Biochemist: The target is a putative endonuclease from Sphingobacterium: MYFVYVLYSSALDRYYVGYTSDLFDRLKKHNNHHRGFTGRTSDWRIVYTEIYEEKLQAMDREQEIKSWKSRKRLINLISSAGSGHSD

The starting binder is a nanobody, numbered sequentially along its chain: EVQLVESGGRLVRTGGSLRLSCAASGRNFIIFVMGWFRQAPGKEREVVAAINFFNGGTWHADFVKGRFTISRDNAKNTVYLQMNSLKPEDTAVYYCAAVVLDLDTNRSYSYWGQGTQVTVSS

Predicted starting complex, target first:
């Protein structure tokens, strides 16, 4: 099981696209402190996810999304998944 | 803060069926993913199934394919696990987990339930 995910930082006003097999455990480790990092320069949060059976499927999707190089297209993806928008 | 509450675990016979539920409660949050995990005595915790709350995409572990089905109710912030054709090796504590965005802090968190015991007798 692999996740493709998108993060957003309001401090940097930037998106990050990645994939992982351990989404639940990764966030658990980050959230055990119940507050943001004192002295940190970013505030990354998840804004979008997809689930894939195999690693190569997630890697291919990550590369596809990165290849768009389009903030507007990325925002449309994030918004459409939450509301079920059609093109 | 979000709380996850599992329910439905009990004793059932081999070949029986059981439905687990997990409701997420709290204020001002969005669920991205929910999943079911299980841990049998002396074994490591393993993922059973997961569902994307945005598009409804699902994943099931090979050892439960054809027997277990994950589903969701977005209006109730609830995930279900329908468990059919139960076997003694399905005996475990089943945990619900969720990946959420807290809209008050704009931060992402993962939450875990307390677990519910499923016991399958011969």
């Amino acid at each position: 099981m692999y996740f493709v995910y998108v993060l957003y930082s309001s401090a940097l006003d930037r998106y990050y696209v990645g994939y992982t097999s351990d989404l639940f455990d990764r966030l658990k480790k980050h959230n055990n402190h119940h507050r943001g990092f004192t002295g940190r320069t970013s505030d990354w949060r998840i804004v979008y996810t997809e689930i894939y059976e195999e690693k190569l499927q997630a890697m291919d999707r990550e590369q596809e999304i990165k290849s768009w190089k389009s903030r507007k297209r990325l925002i449309n993806l994030i918004s459409s998944a939450g509301s079920g928008h059609s093109d | 803060e979000v709380q996850l509450v599992e329910s439905g675990g009990r004793l059932v016979r081999t070949g029986g069926s059981l439905r687990l539920s997990c409701a997420a409660s709290g204020r001002n949050f969005i669920i991205f993913v929910m999943g079911w995990f299980r841990q049998a005595p002396g074994k490591e915790r393993e993922v059973v199934a997961a569902i994307n709350f945005f598009n409804g995409g699902t994943w099931h572990a090979d050892f439960v394919k054809g027997r277990f089905t994950i589903s969701r109710d977005n209006a109730k912030n609830t995930v279900y696990l329908q468990m059919n054709s139960l076997k003694p090796e399905d005996t475990a504590v089943y945990y619900c987990a969720a990946v959420v965005l807290d809209l008050d802090t704009n931060r992402s968190y993962s939450y875990w339930g307390q677990g519910t015991q499923v016991t399958v007798s011969s």

Where do they meet?

Structural biologist: Every structure here, and every gain, loss or tie, is a computed estimate rather than a measurement. The nanobody's CDR3 covers a hydrophobic helical patch, target L23, F24 and L27. All three CDRs touch the target strand running from R45 to Y52, while framework residues meet target M1 and E53.

Biochemist: What do the binder mutations F54M and T58A do?

Structural biologist: Computed binding goes up, making this mutant the current lead. In CDR2, F54 touches target A81 and G82, whereas methionine keeps only A81. Position 58 has no stable contact either way, so the contacts leave the gain unexplained.

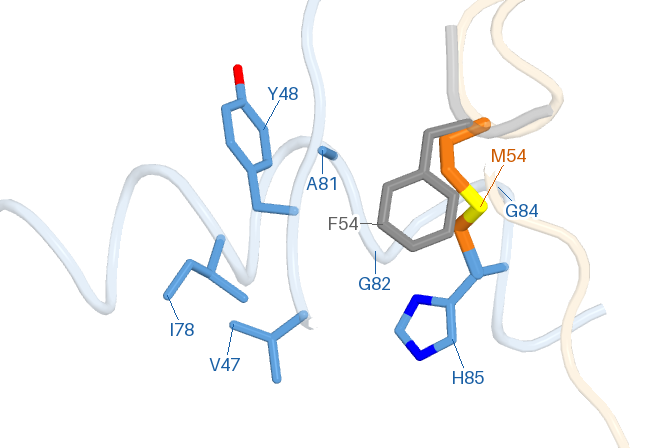
F54M, with the old side chain gray, the new one orange, and target residues including A81 and G82 blue. Dashes in these pictures mark polar contacts in a single prediction; a bond that most other predictions lack is treated as absent in the text.

Biochemist: And adding V99M and L101I in CDR3?

Structural biologist: Predicted affinity is much lower. V99 sits against target L23, F24 and L27, and L101 against target R45. The mutant cannot be placed reliably; methionine may be too long for that patch.

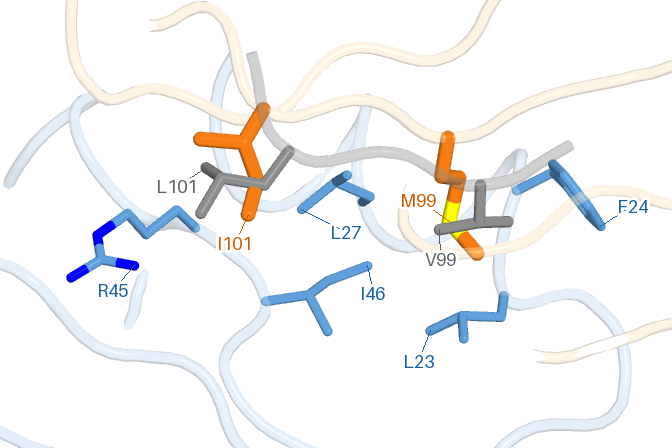
V99M and L101I beside target L23, F24, L27 and R45.

Biochemist: What about G35R with V99I?

Structural biologist: They are expected to hurt badly. G35 in CDR1 only grazes target F24, and no dependable bound arrangement emerges for the mutant. Isoleucine adds just one carbon, but arginine brings bulk and charge near a hydrophobic surface, so either could be responsible.

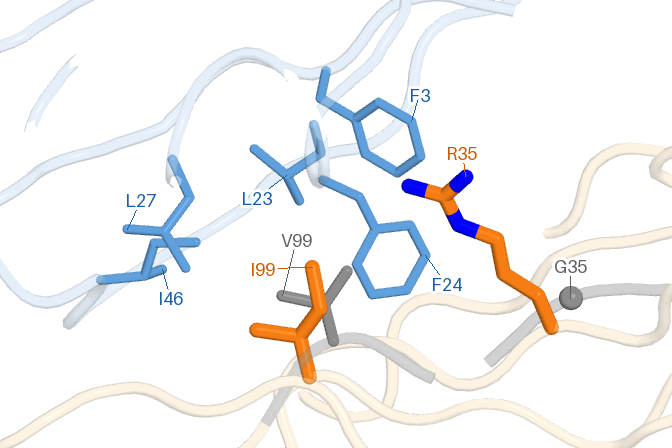
G35R and V99I near target F3, L23, F24 and L27.

Biochemist: How do I30T and F32Y fare in CDR1?

Structural biologist: Computed binding goes down sharply. Threonine loses I30's contact with target H85. Tyrosine keeps F32's contacts with target I46 and V47 and hydrogen-bonds to the I46 backbone, but loses target Y48. The new bond apparently cannot offset the lost packing.

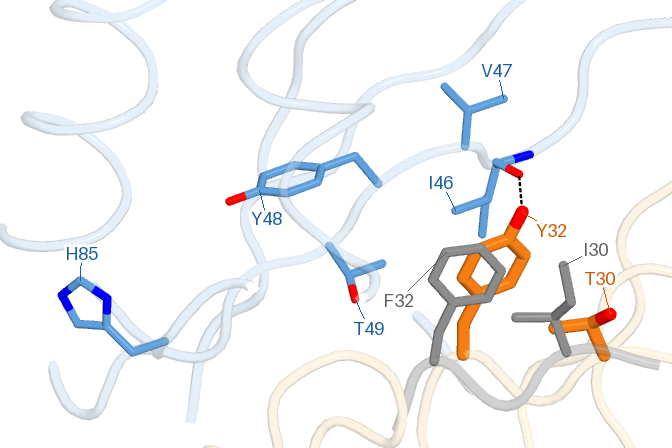
I30T and F32Y with target I46, V47, Y48 and H85.

Biochemist: Suppose F32S comes with V99N?

Structural biologist: That is expected to reduce affinity greatly. The mutant's placement is uncertain, but polar side chains probably make poor replacements for hydrophobic ones against the target's strand and helix.

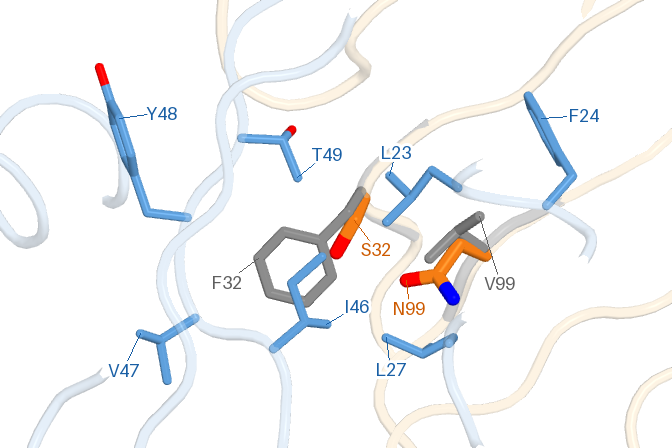
F32S and V99N, laid onto the earlier design's pose, near target F24, L27, I46 and V47.

Biochemist: And V99Y with L101I?

Structural biologist: Predicted affinity is far lower, with no trustworthy complex to inspect. Tyrosine may crowd the target helix where valine fits, although L101I could contribute.

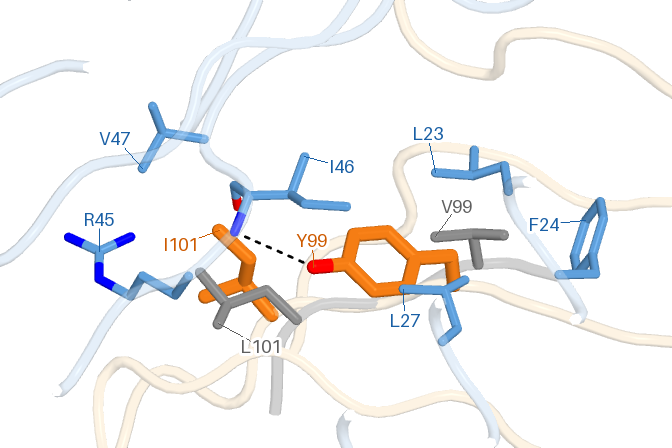
V99Y and L101I beside target L23, F24, L27 and R45.

Biochemist: What happens with V33T and M54E?

Structural biologist: Computed binding goes down. V33 in CDR1 touches target F3, F24 and T49; threonine, similarly shaped but polar, loses T49. Glutamate only brushes target T49 and A81, where methionine rests against A81. Either loss of packing might matter.

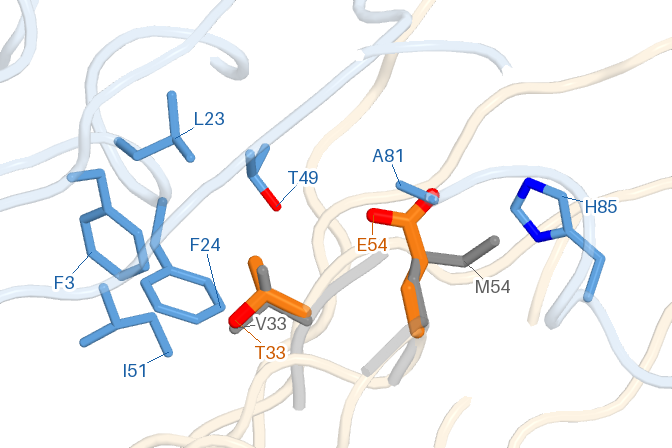
V33T and M54E with target F3, F24, T49 and A81.

Biochemist: How about F32L and Y109F?

Structural biologist: Predicted affinity is about the same, so the current lead stays. Leucine retains target I46 but loses V47 and Y48. In CDR3, position 109 trades a glancing touch on target L27 for contact with target K29. Binder Y111 also reaches K29, and binder S110 gains a backbone hydrogen bond with L27. Gains and losses may cancel.

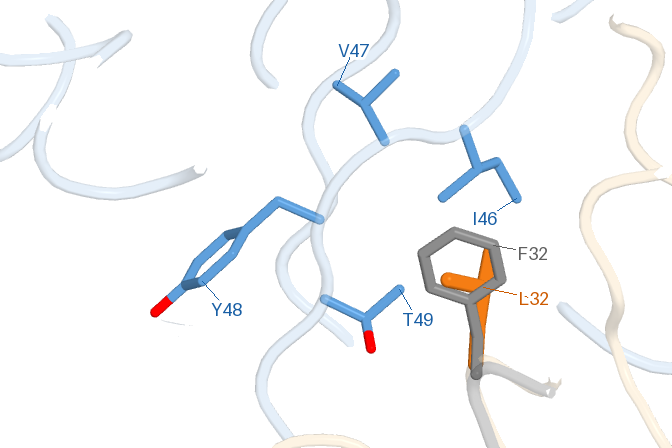
F32L beside target I46, V47 and Y48.

Biochemist: And F32Y with Y109N?

Structural biologist: This pair is expected to hurt. Y32 again lacks the contact with target Y48, while N109, like the tyrosine it replaces, scarcely reaches target L27. Binder V33 also loses target F24, so reduced packing is a plausible cause.

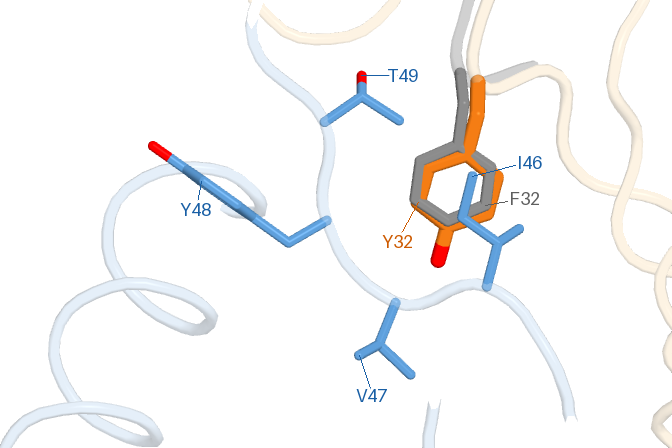
F32Y beside target I46, V47 and Y48.

Biochemist: What do N52Q and L101Y give?

Structural biologist: Lower predicted affinity. N52 in CDR2 hydrogen-bonds to both the backbone and side chain of target T49. The longer glutamine loses those bonds, keeping only contact with target I51. Y101 still lies against target R45, and new contacts from binder S110 and Y111 around target L27 and K29 seem not to compensate.

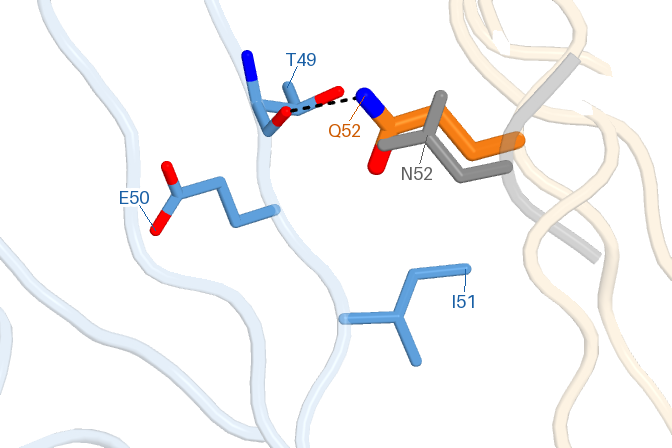
N52Q near target T49, E50 and I51.

Biochemist: What about G57F with V99F?

Structural biologist: Computed binding goes down steeply. G57 in CDR2 lightly touches target I51, and V99 fits against the target helix. An aromatic ring could crowd either place, but the mutant has no reliable modelled position to confirm that.

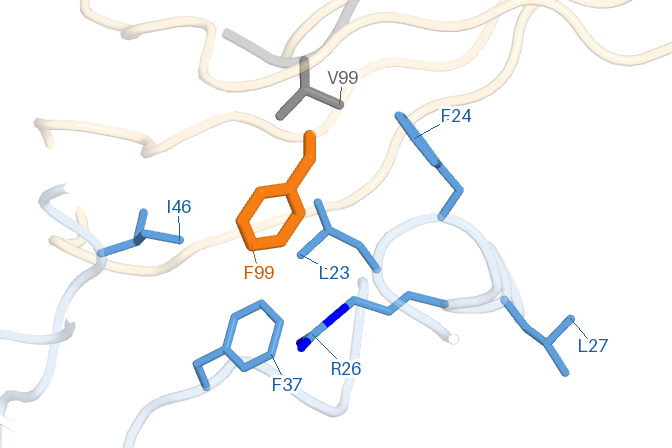
V99F with target L23, F24 and L27.

Biochemist: And G57V with S108M?

Structural biologist: They are expected to reduce affinity severely. S108 in CDR3 nestles against target L27 and I46 and hydrogen-bonds to the I46 backbone. Methionine's side chain cannot donate such a bond, which may matter, though the mutant's contacts are unresolved and G57V could share the blame.

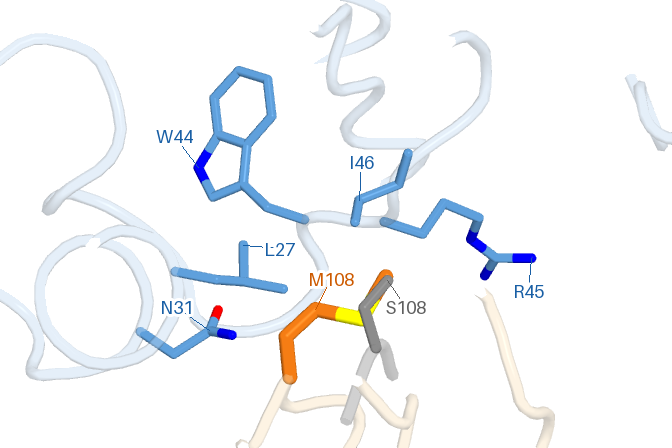
S108M near target L27, R45 and I46.

Biochemist: How do G57K and S108N compare?

Structural biologist: Computed binding is essentially unchanged, and the current lead stands. K57 gains a hydrogen bond to the target I51 backbone. N108 preserves serine's contacts, including the hydrogen bond, and adds target R45. These extra contacts bring no evident benefit.

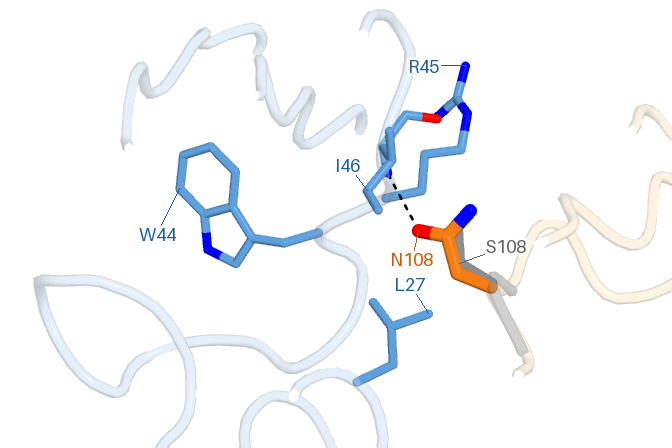
S108N near target L27, W44, R45 and I46.

Biochemist: What does I30T do alongside A50F?

Structural biologist: The pair is expected to hurt a great deal. I30 rests against target H85, and A50 in CDR2 against target M1. The mutant settles into no convincing position, so the cause is uncertain: phenylalanine may crowd M1, and threonine may again give up H85.

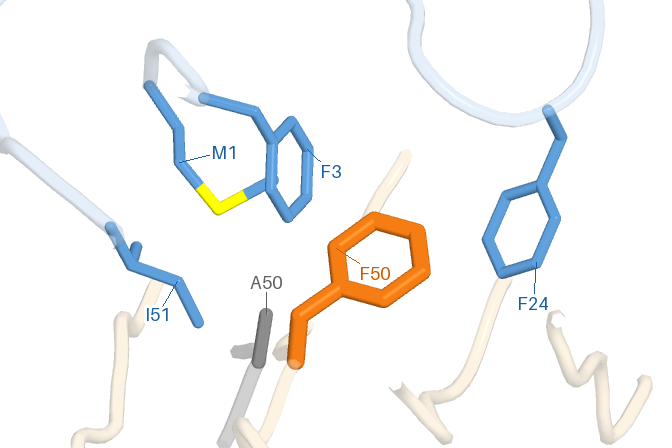
A50F near target M1, F3, F24 and I51.

Biochemist: What about M54S with S108N?

Structural biologist: Predicted affinity is higher, and both mutations join the current lead. S54 keeps the contact with target A81 and adds a hydrogen bond to its backbone. N108 again adds target R45, while binder W59 loses target I51. The tie when S108N accompanies G57K hints that S54 matters, but neither mutation appears alone.

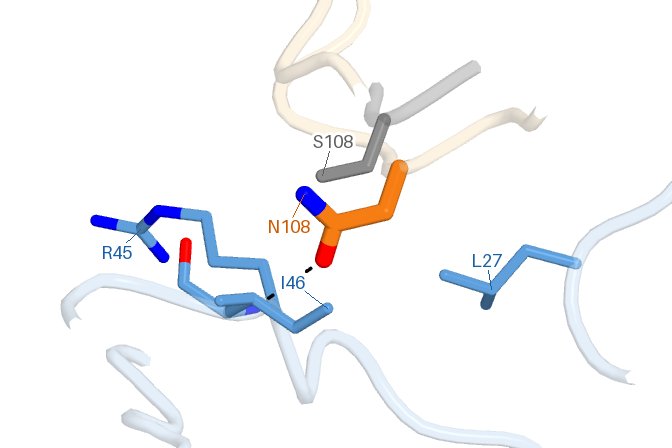
S108N beside target L27, R45 and I46.

Biochemist: And M34I with N52T?

Structural biologist: They are expected to enhance affinity, and both are kept. T52 preserves asparagine's two hydrogen bonds to target T49 and its contact with I51, and adds packing against T49 and E50. In CDR1, I34 loses methionine's faint touch on target F24, while the backbones of binder N28 and F29 gain hydrogen bonds to target S86. Binder F32 loses target T49, and binder S110 loses target L27. The closer fit to the strand may help, but I34 could also act by reshaping CDR1.

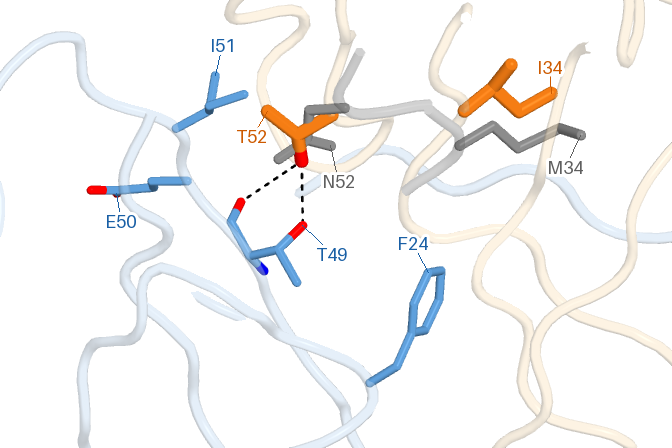
N52T and M34I with target F24, T49, E50 and I51.

Biochemist: Which design comes out best overall?

Structural biologist: That mutant, which differs from the start by M34I, N52T, F54S, T58A and S108N. Its predicted affinity is far higher than the starting nanobody's, though its modelled interface is only moderately certain. Its sequence is: EVQLVESGGRLVRTGGSLRLSCAASGRNFIIFVIGWFRQAPGKEREVVAAITFSNGGAWHADFVKGRFTISRDNAKNTVYLQMNSLKPEDTAVYYCAAVVLDLDTNRNYSYWGQGTQVTVSS

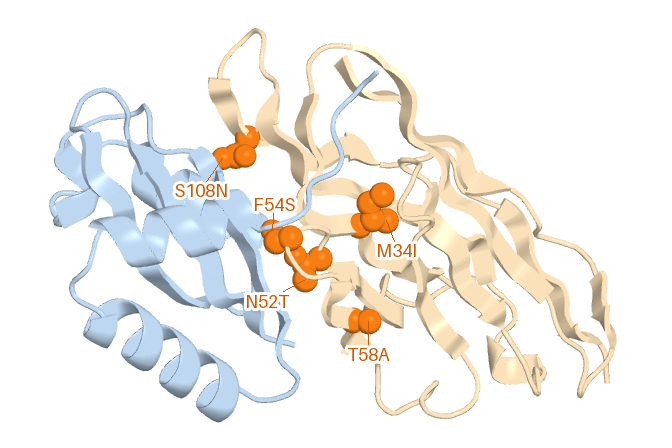
The final complex, with the target pale blue, the binder pale orange, and side chains that differ from the start as orange spheres.

Biochemist: So what does this target want from a binder?

Structural biologist: The predictions favor hydrophobic packing from binder V99 on target L23 and F24, F32 on I46 and V47, V33 on F3 and T49, and I30 on H85. They also favor short polar side chains that reach the target backbone: threonine or asparagine at binder position 52, serine at 54, and asparagine or serine at 108. Binder W59 and K65 hold target E53, although no mutant tests them.

They disfavor larger or polar residues at binder position 99, polar ones at 30, 32 and 33, and longer side chains that may forfeit the hydrogen bonds at 52 and 108. Because the mutations come in pairs, each preference is an inference, and the most consistent is to keep valine at 99.